A phenylalanine in a surface loop is the landmark of this site on the target, a thioredoxin family protein from Pseudomonadota. The starting binder, a 78-residue minibinder with three helices, gathers side chains around that ring and lays helix 3 along a neighboring hydrophobic patch.

Target sequence: MTEKAIFYHAGCGVCVDAEQAVADAIDPARYNVESVHLGEAPGRVAEAEAAGVKSVPALVLGGLPYHINFGAPLDALK

Starting binder: SEIEETEKAYDKFLDKIAKDDPKKAKKAKKKVKKAFKNFRKANPGHPKASEPTPPNKELIKAAMEVIKLMMELEAKQQ

Backbone model:
Amino acid sequence: MTEKAIFYHAGCGVCVDAEQAVADAIDPARYNVESVHLGEAPGRVAEAEAAGVKSVPALVLGGLPYHINFGAPLDALK
Amino acid sequence: SEIEETEKAYDKFLDKIAKDDPKKAKKAKKKVKKAFKNFRKANPGHPKASEPTPPNKELIKAAMEVIKLMMELEAKQQ
């Protein structure tokens, strides 16, 4: 059974490091991680906010937001 | 601040982990505290808006450890 997780980012340098760390840490047999570039998909910012995301990079896993580093606040991406 | 809110959120995750495995939670809590302390020391005027925060590998590693423990906890509580 594969659970869904969403990694939100904006393509910044810190986001690249965080994306790699998530890919290394998350077992793909257990989680299907979708990577969402909020700079390319600004229409997805509202869903990230609803999930509790305040800055990128962030991982929403199990319905909970994990802020991995303080790269860029979502307000800056609107 | 977002840094304080994020640290509080990780403390809440660690409290959940501690109910299941207090030794792992204590170890992860030390790593999280150290990571935030060093981040604040390196970034005393945390930039907002247009200046992304440089990568902080220690903070990323601490976040990954908490995320891994939360995945383990969720697997047990299904």
């Amino acid at each position: 059974m594969t659970e869904k997780a969403i990694f939100y980012h904006a393509g910044c340098g810190v986001c690249v490091d965080a994306e790699q760390a998530v890919a290394d840490a998350i077992d793909p047999a257990r989680y299907n991680v979708e990577s969402v570039h909020l700079g390319e998909a600004p229409g997805r910012v509202a869903e990230a906010e609803a999930a509790g995301v305040k800055s990128v990079p962030a991982l929403v896993l199990g319905g909970l937001p994990y802020h991995i580093n303080f790269g860029a606040p979502l307000d800056a991406l609107k | 601040s977002e840094i304080e809110e994020t640290e509080k959120a990780y403390d809440k995750f660690l409290d959940k982990i501690a109910k299941d495995d207090p030794k792992k939670a204590k170890k992860a809590k030390k790593k999280v505290k150290k990571a935030f302390k060093n981040f604040r020391k390196a970034n005393p005027g945390h930039p907002k808006a247009s200046e992304p925060t440089p990568p902080n590998k220690e903070l990323i590693k601490a976040a990954m450890e908490v995320i891994k423990l939360m995945m383990e906890l969720e697997a047990k509580q299904q």

All structures and binding effects here are computed predictions that only experiments could confirm. Mutations are in the binder, and each mutant is compared with its parent, the best design so far.

## Mutant 1

Is F36V a good or a bad idea for binding?

Result: Neither, really; predicted binding holds steady. Phe36 in helix 2 rests against the target's Phe70, and valine still reaches it. A few contacts shift elsewhere, but an aromatic ring seems unnecessary here. The parent stays.

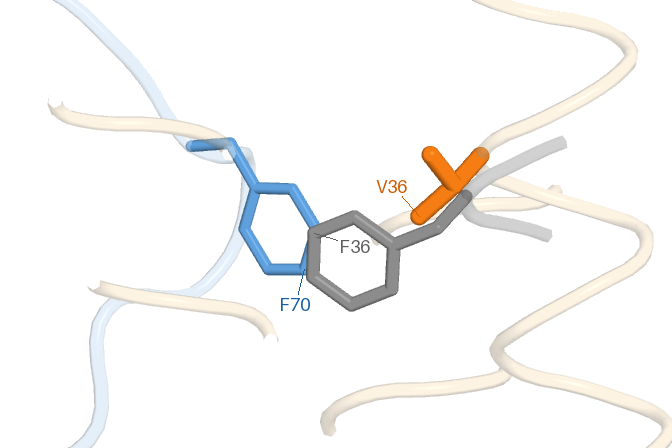
F36V beside target Phe70, with the old side chain gray, the new one orange and target residues blue. The close-ups each come from a single predicted structure, whose polar contacts are dashed; the description keeps to bonds found in a majority of the models.

## Mutant 2

Does T6Y reduce binding to the target?

Result: No, modelled binding holds. Thr6 in helix 1 touches target Phe70, and tyrosine reaches His67 as well. Losses elsewhere, including the hydrogen bond from binder Glu2 to target Ser55, may cancel that gain. Thr6 is kept.

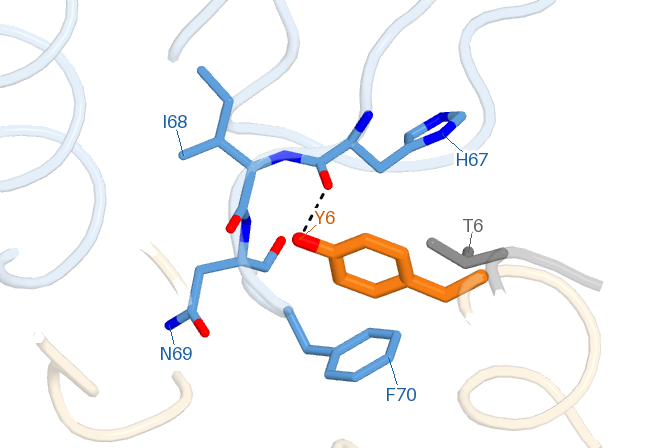
T6Y with target His67, Ile68, Asn69 and Phe70.

## Mutant 3

What effect does L59K have on affinity?

Result: Predicted affinity decreases. The binder's Leu59, in helix 3, lies against target Asn69 and Phe70, while lysine keeps only Asn69. Helix 1 also loses its hydrogen bonds to target Ser55 and the His67 backbone. A charge probably sits poorly beside the nonpolar ring, and leucine stays.

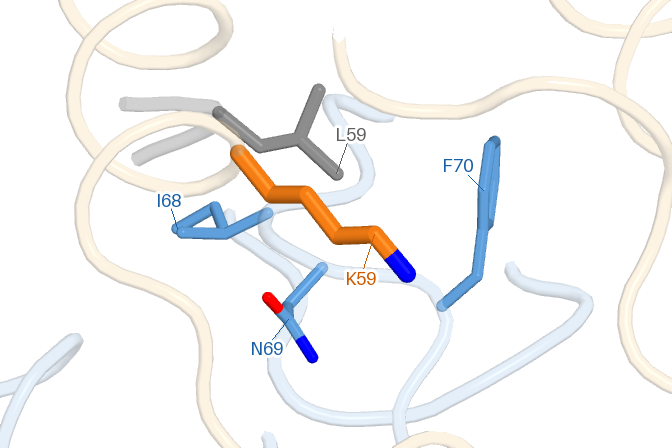
L59K with target Ile68, Asn69 and Phe70.

## Mutant 4

Is binding worse or better with E5F?

Result: Neither; it is predicted to be about the same. Glu5 in helix 1 only grazes target Lys54, whereas phenylalanine packs against it. The added packing may merely replace the attraction between opposite charges. The parent keeps Glu5.

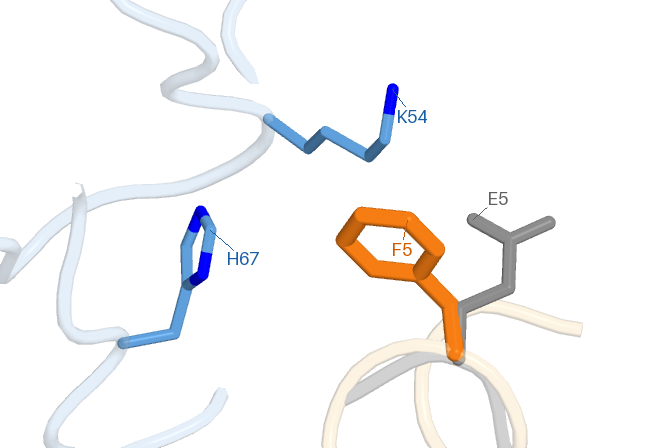
E5F with target Lys54 and His67.

## Mutant 5

Would I60V help or hurt the interaction?

Result: Neither, according to the prediction. Either side chain at this helix 3 position contacts target Ile68 and Asn69, so isoleucine's extra carbon appears to add little in this parent. Ile60 remains.

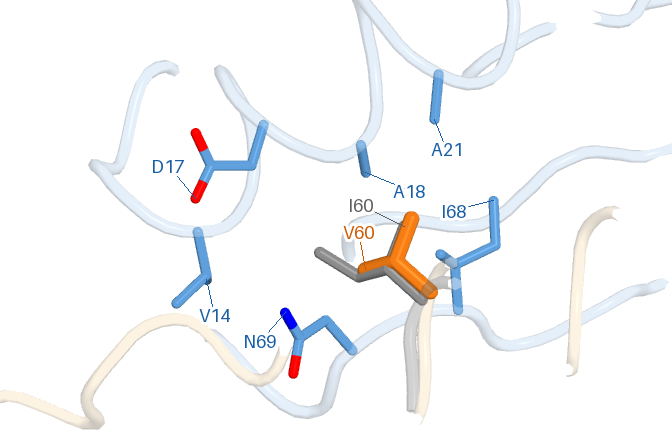
I60V among target residues including Asp17, Ile68 and Asn69.

## Mutant 6

How about E74A: good or bad for binding?

Result: Neither; computed binding holds steady. Glu74, late in helix 3, hydrogen-bonds to target Tyr31, which alanine hardly reaches. The bond seems to be worth little, perhaps because water can satisfy both partners. The parent is unchanged.

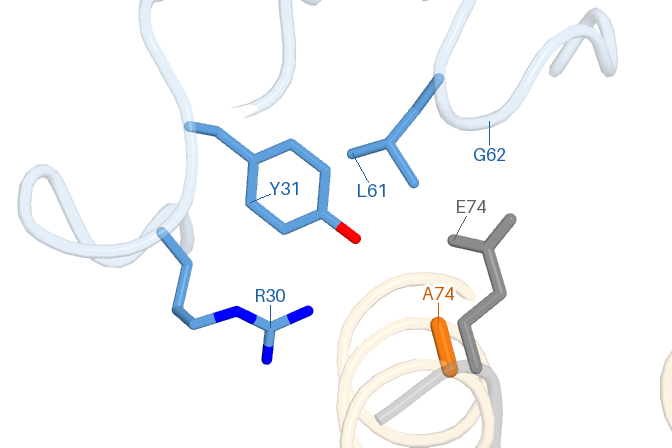
E74A with target Arg30, Tyr31 and Leu61.

## Mutant 7

Does K57M/L59R/I60F/M70L reduce binding?

Result: Yes, predicted binding falls sharply. In the parent's helix 3, Lys57 skims target Asp17, Leu59 and Ile60 cover the target stretch from Ile68 to Phe70, and Met70 meets target Tyr66. The mutant cannot be placed reliably on the target, so its contacts are unknown. Arginine may repeat the trouble with lysine at 59, and phenylalanine may crowd position 60, but no single mutation can be blamed. None is kept.

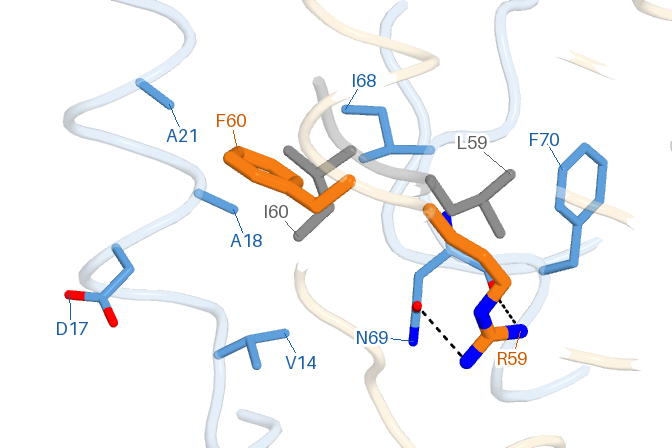
I60F and L59R among target residues including Ile68, Asn69 and Phe70.

## Mutant 8

How does F39I/T53Y/K57Y/M71I affect affinity?

Result: Predicted affinity increases. In helix 3, Tyr57 packs against target Asp17 and hydrogen-bonds to it, where lysine made only glancing contact. In the preceding loop, Tyr53 trades threonine's hydrogen bond to the target Phe70 backbone for packing against that residue. Ile39 in helix 2 also touches Phe70, as phenylalanine did. Ile71 in helix 3 retains target Tyr31 and Leu61 but gives up Ile26 and a backbone hydrogen bond to Arg30.

Tyr57 is a plausible contributor, though the gain belongs to the set. This mutant becomes the parent.

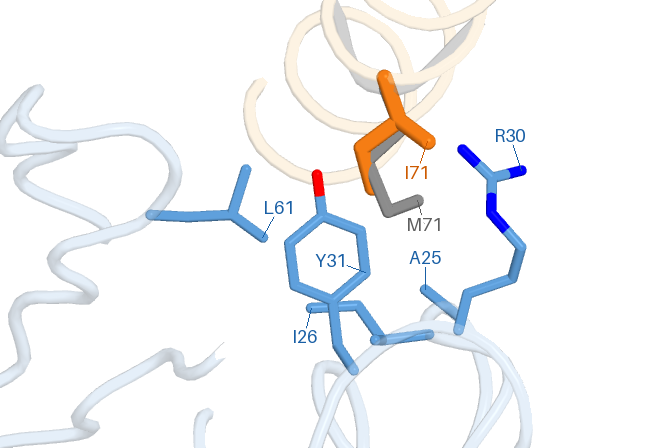
M71I with target Ile26, Arg30, Tyr31 and Leu61.

## Mutant 9

Is binding worse or better with I3P?

Result: Better, in the model. Ile3 only brushes target Phe70 in this parent, while proline settles against it. Proline is well tolerated in the first turn of a helix, as here in helix 1, and its ring pairs well with aromatic faces, which may explain the gain. Pro3 is carried forward.

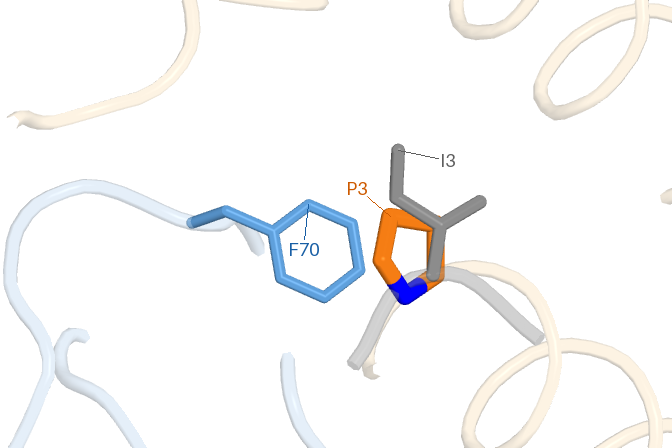
I3P beside target Phe70.

## Mutant 10

Would N56T help or hurt the interaction?

Result: It is predicted to hurt badly. Asn56, in the loop just before helix 3, makes a backbone hydrogen bond to target Asn69. Threonine preserves it and adds contact with target Val14, but its binder neighbors suffer: Tyr53 leaves Phe70, Pro55 leaves Val14, and Tyr57 loses its hydrogen bond to Asp17. The branched side chain probably reshapes the loop. Asn56 stays.

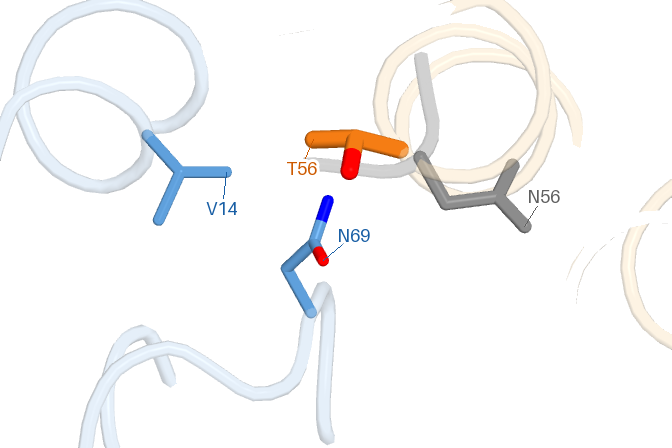
N56T with target Val14 and Asn69.

## Mutant 11

Is K48H a good or a bad idea for binding?

Result: Neither; expected binding is about level. Neither lysine nor histidine at this loop position makes lasting contact with the target, which fits the lack of effect. The parent keeps Lys48.

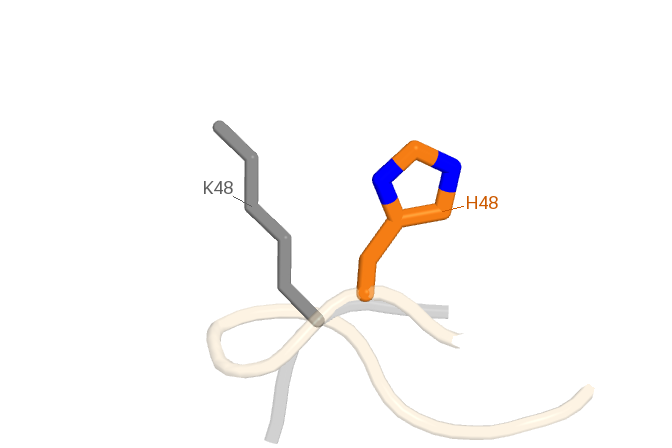
K48H, with no target residue near enough to draw.

## Mutant 12

Does I39F reduce binding?

Result: Yes, predicted binding drops. The restored phenylalanine in helix 2 touches target Phe70, as isoleucine does. New contacts appear, including a backbone hydrogen bond from binder Pro54 to target Asn69, but binder Leu59 and Ile60 lose target Ile68 and Asp17, respectively. The larger ring may shift how helix 3 sits. This reversal isolates position 39 and supports Ile39, which stays.

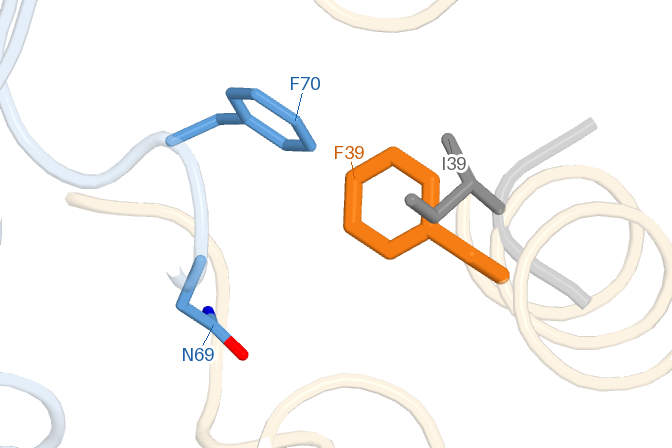
I39F with target Asn69 and Phe70.

## Mutant 13

What does L73A do to affinity?

Result: Computed affinity decreases greatly. Neither leucine nor alanine at this helix 3 position has a stable target contact, so direct contacts do not explain it. Binder Met70 loses target Tyr66, however, and binder Ile60 loses target Asp17, suggesting that leucine supports the fold that positions them. Leu73 is retained.

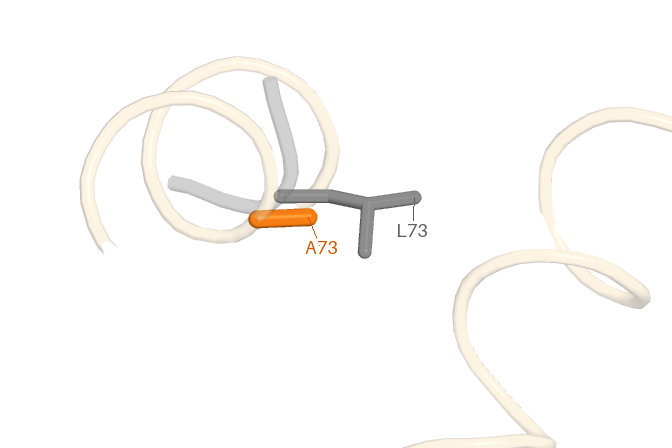
L73A, with no target residue close enough to show.

## Mutant 14

Is binding worse or better with K16V?

Result: Worse, by prediction. Position 16 in helix 1 has no persistent target contact with either side chain, and the loss of packing between binder Ile60 and target Asp17 explains little alone. Valine's weaker preference for helices is a possible cause. Lys16 stays.

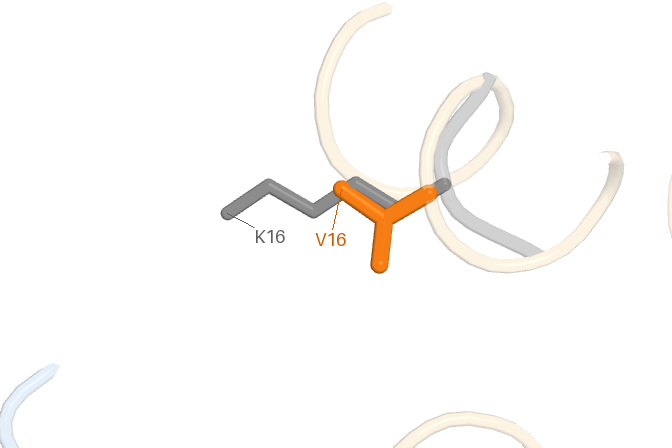
K16V, with no target residue near enough to appear.

## Mutant 15

Would I67L help or hurt the interaction?

Result: It hurts modelled binding severely. Ile67, midway along helix 3, nestles among the target's Ile26, Leu59 and Tyr66. Leucine keeps these and adds target Leu61, yet binder Ala63 loses target Ile68 and binder Ile60 loses target Asp17. The side chains are isomers, so shape is the likely problem: different branching may unseat the earlier turns of the helix. Ile67 is kept.

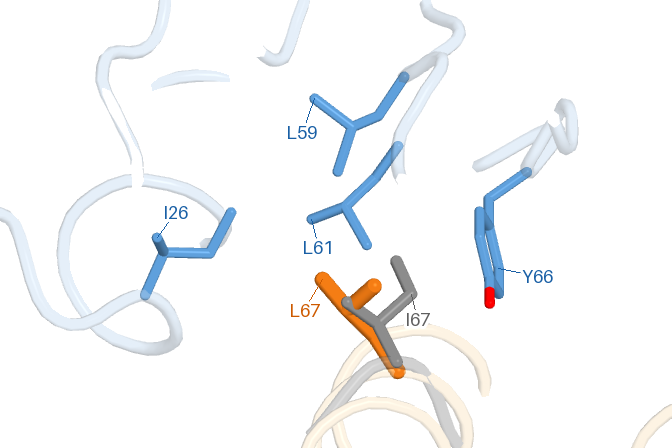
I67L with target Ile26, Leu59, Leu61 and Tyr66.

## Mutant 16

How about F13Y: good or bad for binding?

Result: Good; predicted affinity rises. Phe13 in helix 1 lies against target Leu64 and Tyr66. Tyrosine preserves that packing and adds a hydrogen bond to the backbone of target Pro65, while binder Tyr10 gains contact with Tyr66. The hydroxyl seems to supply a polar anchor without disturbing the ring's fit. This mutant becomes the parent.

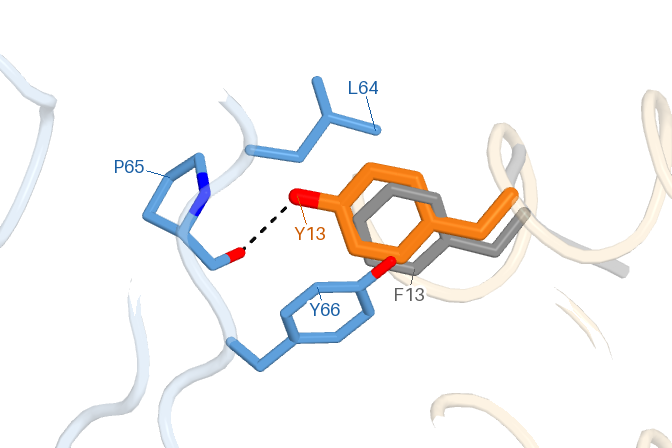
F13Y with target Leu64, Pro65 and Tyr66.

## Mutant 17

With Tyr13 in place, does I39F reduce binding?

Result: Yes, predicted binding again falls. Ile39 now scarcely reaches target Phe70, whereas phenylalanine packs against it, and binder Pro54 again bonds through its backbone to target Asn69. But binder Leu59, Ile60 and Ile67 lose target Ile68, Asp17 and Ile26, respectively. Closer local contact seems to come at the expense of helix 3, and Ile39 stays.

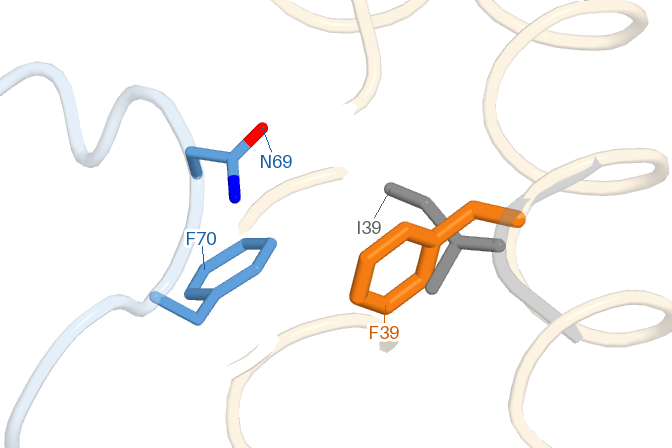
I39F beside target Asn69 and Phe70.

## What the target wants

The best design is mutant 16, which carries I3P/F13Y/F39I/T53Y/K57Y/M71I. It is predicted to bind far better than the starting binder, with a confidently modelled interface.

Final binder: SEPEETEKAYDKYLDKIAKDDPKKAKKAKKKVKKAFKNIRKANPGHPKASEPYPPNYELIKAAMEVIKLMIELEAKQQ

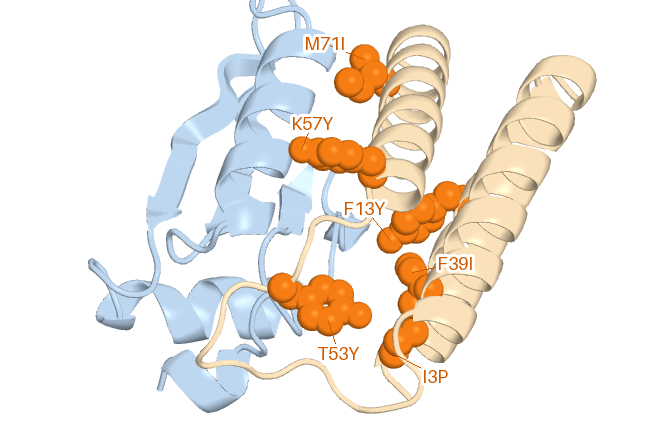
The final complex, with the target pale blue, the binder pale orange and side chains that differ from the start as orange spheres.

The predictions favor an uncharged, snug surround for target Phe70, including binder Pro3 and Leu59, with isoleucine preferred to phenylalanine at nearby position 39. Along the target strand from Leu64 to His67, they favor side chains that combine ring packing with hydrogen bonds to the target backbone, as binder Tyr10 and Tyr13 do.

Helix 3 covers the hydrophobic patch with Ile60, Ala63, Met64, Ile67, Met70 and Ile71, and isoleucine is strongly preferred to leucine at 67. Binder Tyr57 adds a hydrogen bond to target Asp17, although its contribution is not tested alone. Binder positions 5, 6, 36, 48, 60 and 74 tolerate the single mutations tried.

The predictions argue against a positive charge at binder position 59, threonine in place of Asn56, and treating Leu73 or Lys16 as expendable because they lie off the interface. Above all, they disfavor gaining a local contact at the cost of the way helix 3 and its preceding loop sit on the target.